The target is RNA 2',3'-cyclic phosphodiesterase from Natronomonas.

Target sequence: MRLFVSVDLGGLGKEIDRLQAPLAELSGLRLTDSADAHVTMKFLGDGDHDLDALSDAIDAAIDEADVGAFEATFDRVGAFPSTAYIRVVWLGVGRGAEPLTALHRRLEAETTALGYDAESHEFTPHVTLARMEHAAAKADVQAFLREDPPEVGPVHIDELRLKESTLTGDGPTYRTVARFGL

Starting minibinder: QQRFSRERNPEERMQAIFEYYRRLIRERGSPLSLAEFLALLGEEDARFVLDEMRFFGVSESEYVSVMESFAQ

Backbone model:
């Protein structure tokens, strides 16, 4: 099972579609399905997982973060790893970045205590819009990245999910394994 | 020579190579040229880095900027 912890944003599908429209015309981009929009809070990887232990760790992380339900907005675009080396095009969190980061830090601590890998870089809360499969449209993607998007949201965030991803010929598909209230 | 060919996922392999670069420049106190960095990698990993740069349109003039983006 390939697992990750997420905040799901499926209710933003129309707004995400509108942001993705300029990217849909560009060669070499694979757009994410806007119905699957989410923020990845912690990637757990592929393998055998103790789901009871993992659920307890997620509950503990939520309790220790003590953030409760909150509102988030999305107000910027960026690229990973950089605008010169574009693999992922993303929509960045504005309001709500602080509670998301607090949740991530506690998830990191609790899951590494179970033996999961620590994240090697700083947490940047984001929604993936597209993955670049080749560089034919790099300059056009860079132009997209220079413009501020319209603000998306606010959205009410009141749960985390444990999700399974399955890689298919048409991209990833997702299944909710468990839900955790904030 | 540092080796990363055991990495199965290209993104994970590049991430590991960037972390190695970051460790090297931290010790050195200045960036490495592309030629200097490739010389520290095994032949297979050096080819992988060059292929990624070509495939994603990263020029030699952009190389230092790209490698340093993982230091932030």
């Amino acid at each position: 099972m390939r697992l990750f912890v997420s905040v799901d944003l499926g209710g933003l599908g129309k707004e995400i579609d509108r942001l993705q429209a300029p990217l849909a015309e560009l060669s070499g981009l694979r757009l994410t399905d806007s119905a699957d929009a989410h923020v990845t809070m912690k990637f757990l990887g592929d393998g055998d997982h103790d789901l009871d232990a993992l659920s307890d760790a997620i509950d503990a992380a939520i309790d220790e973060a003590d953030v409760g339900a909150f509102e988030a907005t999305f107000d910027r675009v960026g690229a990973f790893p950089s605008t010169a080396y574009i693999r992922v095009v993303w929509l960045g969190v504005g309001r709500g970045a602080e509670p998301l980061t607090a949740l991530h830090r506690r998830l990191e601590a609790e899951t590494t205590a179970l033996g999961y890998d620590a994240e090697s870089h700083e947490f940047t809360p984001h929604v993936t819009l597209a993955r670049m499969e080749h560089a034919a449209a790099k300059a056009d993607v860079q132009a997209f990245l220079r413009e501020d998007p319209p603000e998306v949201g606010p959205v009410h965030i009141d749960e985390l999910r444990l999700k399974e991803s399955t890689l298919t010929g048409d991209g990833p598909t997702y299944r909710t394994v468990a839900r955790f209230g904030l | 020579q540092q080796r990363f060919s055991r990495e199965r996922n290209p993104e994970e392999r590049m991430q590991a190579i960037f972390e190695y670069y970051r460790r090297l420049i931290r010790e050195r106190g200045s960036p490495l040229s592309l030629a200097e960095f490739l010389a520290l990698l095994g032949e297979e990993d050096a080819r992988f880095v060059l292929d990624e740069m070509r495939f994603f349109g990263v020029s030699e003039s952009e190389y230092v900027s790209v490698m340093e983006s993982f230091a932030q």

Every structure and effect on binding described here was computed, not measured.

## Variant 1

Binder glutamate 11 was changed to arginine, and arginine 22 to isoleucine, both in helix 1. Glu11 had formed salt bridges with the target's Arg87 and Arg131, while Arg22 had no steady partner. The model said the pair weakened the interface, and it was dropped. The binder could not be placed reliably. Putting a positive charge against arginines was the likelier cause, though neither edit was tested alone.

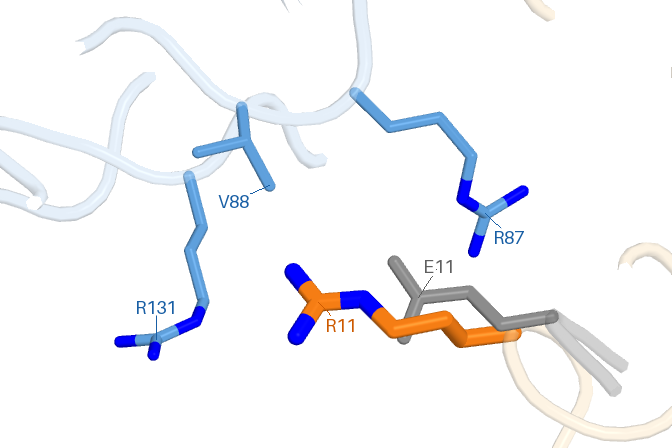
Glutamate 11 to arginine near target Arg87, Val88 and Arg131, with the old side chain gray, the new one orange and target residues blue. Throughout, dashed lines are the polar contacts of just the one model drawn; the text goes by what most predictions agree on, which may be fewer bonds.

## Variant 2

Glutamate 62 in binder helix 4, which lay against target Ala84 and paired with Lys138, became tryptophan. The predicted complex was less stable, so the starting design stayed. No dependable binding arrangement emerged, perhaps because a bulky neutral ring could neither fit there nor complement the lysine.

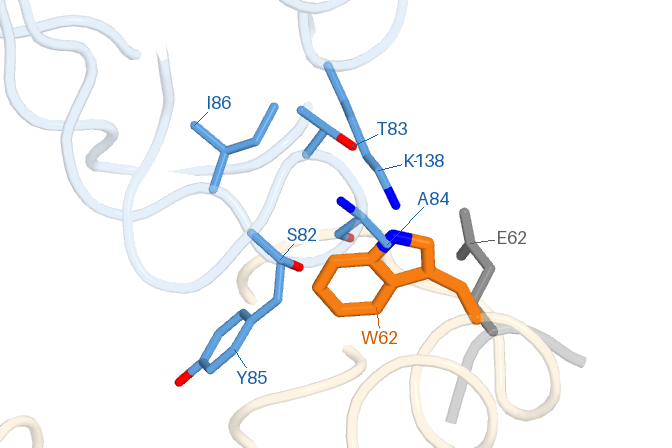
Glutamate 62 to tryptophan, laid onto the earlier pose, near target Ala84, Tyr85 and Lys138.

## Variant 3

Binder phenylalanine 56 was changed to glutamine. From helix 3, its ring had nestled against target Tyr85, Arg87 and Met132. Predicted affinity declined, and the edit was discarded. The binder's placement became uncertain, suggesting that this patch needed a broad nonpolar surface that a flexible amide could not supply.

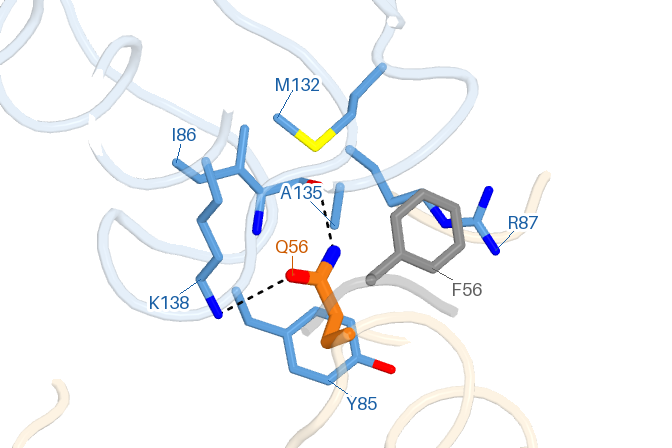
Phenylalanine 56 to glutamine among target Tyr85, Arg87 and Met132.

## Variant 4

Arginine 8, in the binder loop before helix 1 and without a steady target contact, became leucine. In silico, this raised affinity greatly, and the variant became the running best. Leu8 had no steady partner either, so its own contacts did not explain the gain. Elsewhere, binder Met14 and Val66 reached target Pro81, and binder Tyr63 met target Tyr85. Removing a positive charge may have eased the approach to an arginine-rich surface.

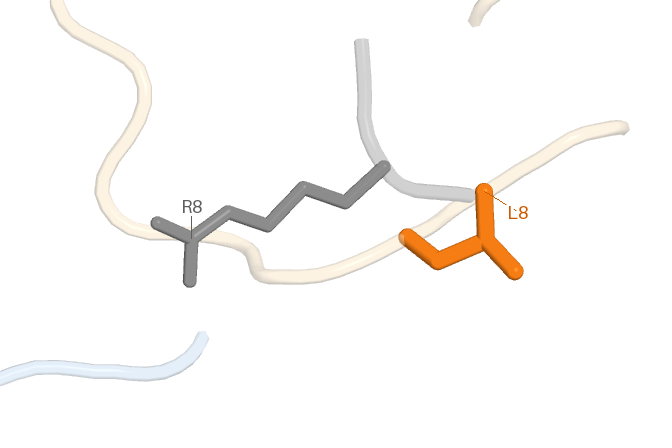
Arginine 8 to leucine, with the old binder laid onto the new pose and no target residue close enough to draw.

## Variant 5

Binder asparagine 9 became leucine, and glutamate 52 became aspartate. Asn9, in the loop, had grazed target Phe43; Glu52, in helix 3, had hydrogen-bonded to Tyr85 and formed a salt bridge with Arg87. The result was a predicted improvement on the running best, and both edits were carried forward.

Leu9 settled against target Leu167 and Pro172, while the shorter Asp52 kept both polar interactions. Binder Glu7 also engaged target Arg2 and Asp46. The new hydrophobic contact plausibly helped anchor the loop, but the credit could not be divided.

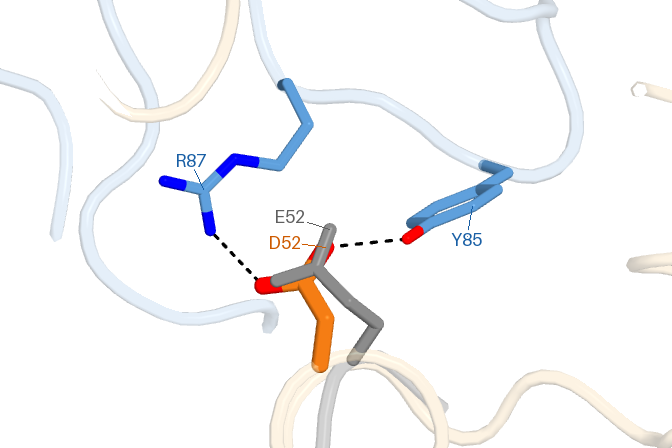
Glutamate 52 to aspartate beside target Tyr85 and Arg87.

## Variant 6

Binder glutamate 7 became arginine, and arginine 22 became histidine. Glu7 had touched target Asp46 and made a backbone hydrogen bond to Arg2; Arg22 by now hydrogen-bonded to Ser120. The variant was expected to bind about as strongly, and the running best stood. Arg7 kept the backbone bond and gained a salt bridge with Asp46, while His22 lost the serine. Either these changes cancelled or neither mattered much.

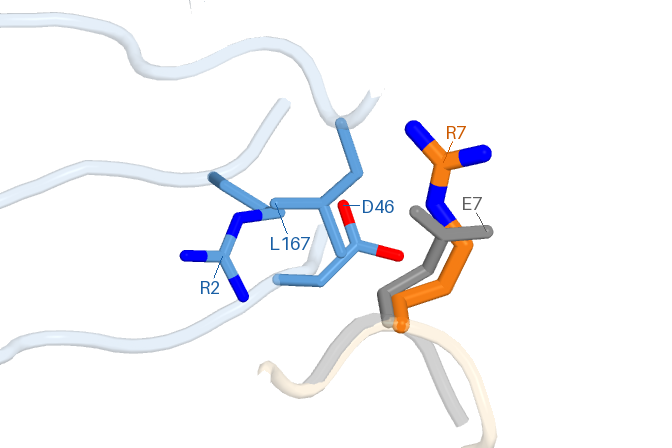
Glutamate 7 to arginine near target Arg2, Asp46 and Leu167.

## Variant 7

Phenylalanine 55 in binder helix 3, then only brushing target Ala135, became arginine. The model said this weakened the interface severely, and it was rejected. Arg55 touched target His134 and made a main-chain hydrogen bond with Ala135, but the binder's distant Leu9 lost target Pro172, and its Pro10 lost Arg87. The local contacts did not explain the drop; the ring may have supported the binder's own structure.

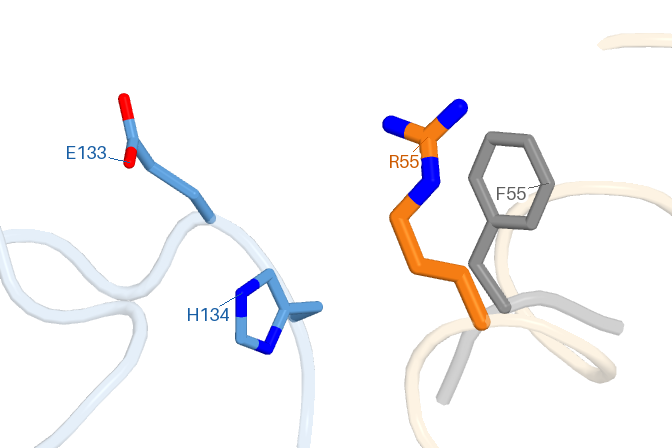
Phenylalanine 55 to arginine beside target Glu133 and His134.

## Variant 8

Binder glutamate 11 became aspartate, and phenylalanine 55 became leucine. Glu11 had lain against target Phe80 and Val88 and paired with Arg131, while Phe55 skimmed Ala135. The modelled complex was less stable, and neither edit was kept.

The binder shifted, leaving Asp11 only glancing target Arg87 and Glu7 detached from target Arg2 and Asp46. Leu55 contacted His134 and the Ala135 backbone. Aspartate may have been too short to reach Arg131, though losing the ring at 55 could also have contributed.

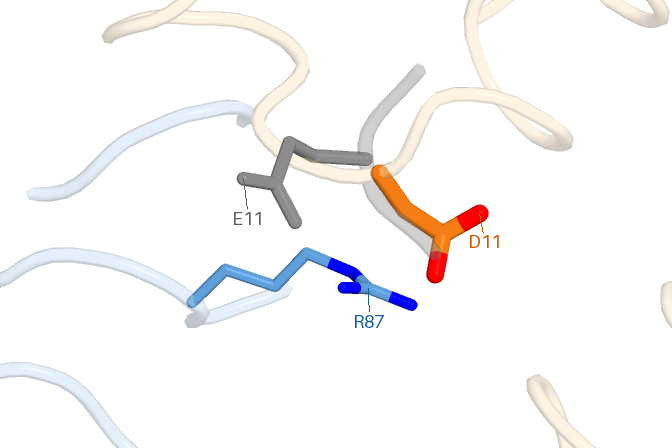
Glutamate 11 to aspartate near target Arg87, with the old binder laid onto the new pose.

## Variant 9

Binder glutamate 7 became phenylalanine, and glutamine 15 became serine. Glu7 had engaged target Arg2 and Asp46, and Gln15, in helix 1, had rested against His121. Predicted affinity held roughly steady, leaving the running best unchanged. Phe7 retained the backbone bond to Arg2, while Ser15 merely grazed Phe80. That bond had now survived acidic, basic and aromatic side chains, suggesting that position 7 worked mainly through its backbone.

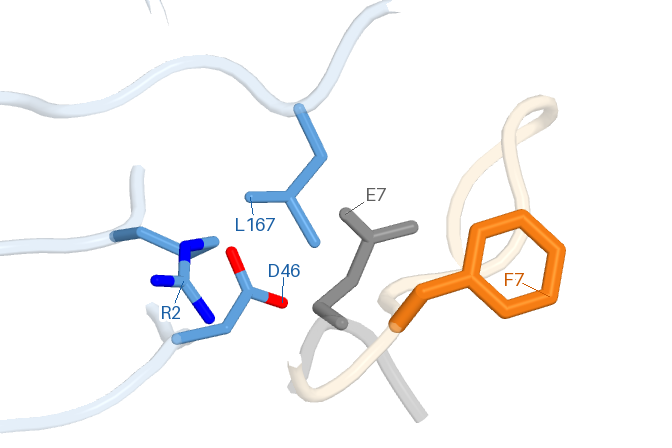
Glutamate 7 to phenylalanine near target Arg2, Asp46 and Leu167.

## Variant 10

Binder valine 66 became alanine, and alanine 71 became glycine. Val66, in helix 4, had touched target Pro81; Ala71, in the tail, had no steady contact. In silico, the pair raised affinity, giving a new running best.

Ala66 still met Pro81, and Gly71 formed a main-chain hydrogen bond with target Glu122. Binder Phe18 regained target Tyr85, and Phe56 and Gly57 made backbone hydrogen bonds to target Lys138. A smaller side chain and a more flexible tail may together have let the binder seat better.

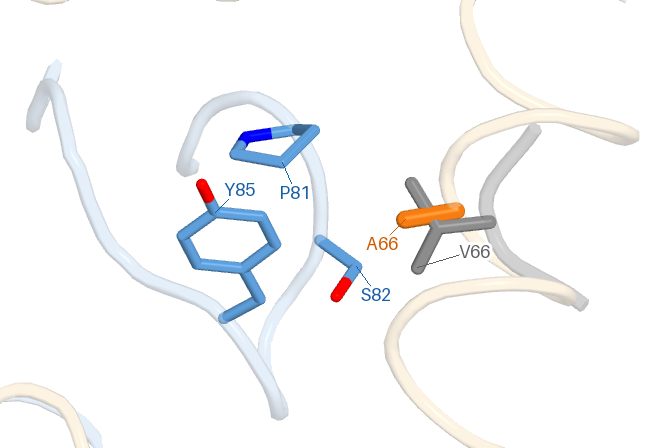
Valine 66 to alanine near target Pro81, Ser82 and Tyr85.

## Variant 11

In binder helix 1, glutamate 11 became valine and glutamate 12 became leucine. They had formed salt bridges with target Arg131 and Arg2 respectively, and also touched Val88 and Phe43. This was a predicted regression from the running best and was set aside.

Val11 met target Phe80 and Leu12 hardly reached Phe43. The binder moved, pulling its Leu8 off Phe43 and its Leu9 off Leu167. Nonpolar contact apparently could not replace the charge pairing.

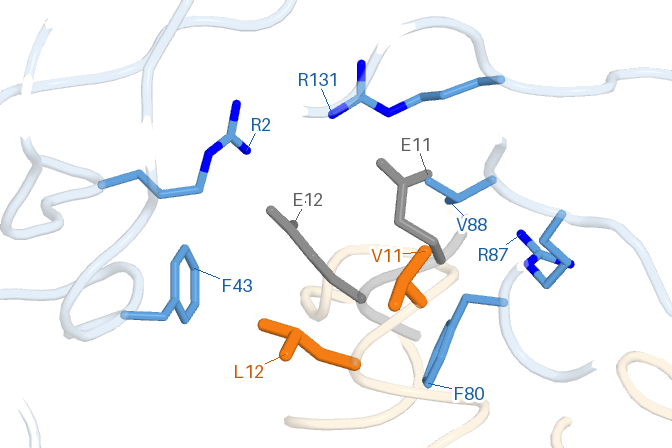
Glutamate 11 to valine and glutamate 12 to leucine near target Arg2, Phe43, Phe80 and Arg131.

## Variant 12

Binder proline 10 became aspartate, and aspartate 52 became glutamine. Pro10, at the start of helix 1, had brushed target Arg87; Asp52 had paired with that arginine and hydrogen-bonded to Tyr85. The variant was expected to bind much less strongly and was dropped.

Asp10 remained marginal, and Gln52 kept only a hydrogen bond to Arg87. The binder shifted, breaking contacts made by its residues 7 to 9. Losing the acid at 52, proline's rigidity, or both could have been responsible.

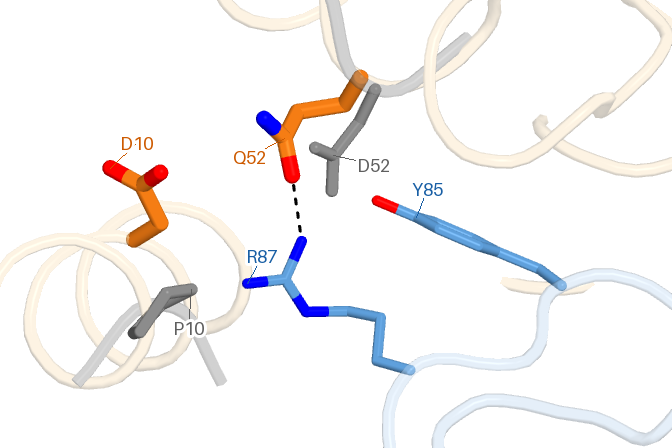
Aspartate 52 to glutamine and proline 10 to aspartate near target Tyr85 and Arg87.

## Variant 13

Binder phenylalanine 55 became alanine, and tyrosine 63 became tryptophan. Phe55 now shared a main-chain hydrogen bond with target Ala135, and Tyr63, in helix 4, leaned on target Tyr85. The model said the interface weakened sharply, so the running best stayed.

Both new residues kept those contacts, but binder Met14 lost target Pro81 and Tyr85, and Asp52 fitted less closely against Tyr85. The larger indole may have crowded that region, or removing Phe55 may again have unsettled the binder.

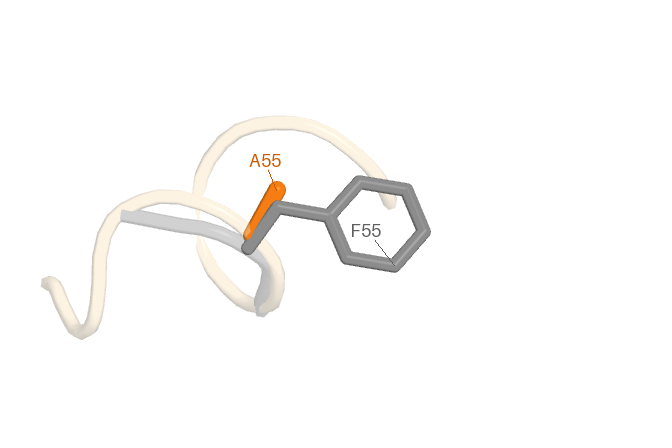
Phenylalanine 55 to alanine, with no target residue close enough to draw.

## Variant 14

Binder proline 10 became tyrosine, and glycine 71 became arginine. Pro10 had skimmed target Arg87, and Gly71 had bonded to the Glu122 backbone. The computed complex was far less stable, and both edits were discarded.

Tyr10 lay against Arg87 and Arg71 formed a salt bridge with Glu122, yet binder residues 55 to 57 lost their backbone bonds to target Ala135 and Lys138. Proline and glycine both shape the main chain, which may have mattered more than added side-chain contacts.

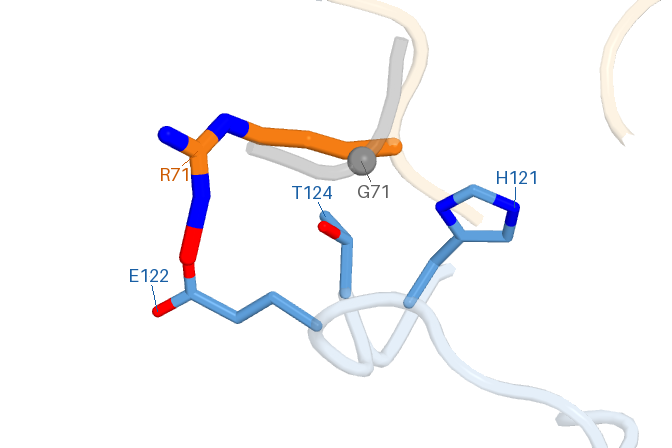
Glycine 71 to arginine near target His121, Glu122 and Thr124.

## Variant 15

Binder proline 10 became glutamate, and valine 58 became lysine. Pro10 had lightly contacted target Arg87, while Val58, in the loop after helix 3, rested on Tyr85. Predicted affinity declined steeply, and the variant was rejected. The model found no trustworthy placement. Lysine would have replaced a nonpolar contact with a positive charge near target Lys138, but the loss of proline was again a suspect.

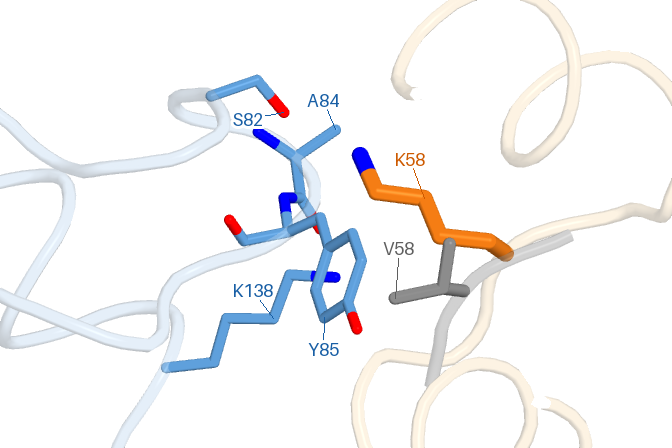
Valine 58 to lysine, laid onto the earlier pose, near target Ala84, Tyr85 and Lys138.

## What the target wants

The best design overall was variant 10, predicted to bind far better than the start, with a confidently modelled interface. It carried arginine 8 to leucine, asparagine 9 to leucine, glutamate 52 to aspartate, valine 66 to alanine and alanine 71 to glycine.

Final sequence: QQRFSRELLPEERMQAIFEYYRRLIRERGSPLSLAEFLALLGEEDARFVLDDMRFFGVSESEYVSAMESFGQ

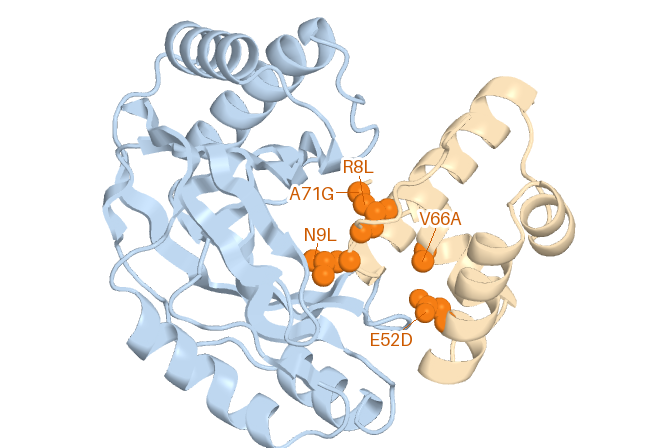
The final complex, with the target pale blue, the binder pale orange and side chains that differ from the start as orange spheres.

The predictions favored a nonpolar cradle around target Pro81 and Tyr85, built from binder Met14, Phe18, Phe56, Val58, Tyr63, Ala66 and Phe70. Binder Leu8 and Leu9 added a second patch against target Phe43, Leu167 and Pro172. Acids suited the target's arginines: binder Glu11 for Arg131, Glu12 for Arg2, and aspartate or glutamate at 52 for Arg87. A small residue at 66 and glycine at 71 were favored as a pair, while positions 7, 15 and 22 appeared more tolerant.

The predictions argued against glutamine at 56, tryptophan at 62 and arginine at 8 or 55. Every variant replacing Pro10, Glu11 or Phe55 also fared worse, although most carried a second edit. Those residues looked worth keeping, even where their direct contact with the target was slight.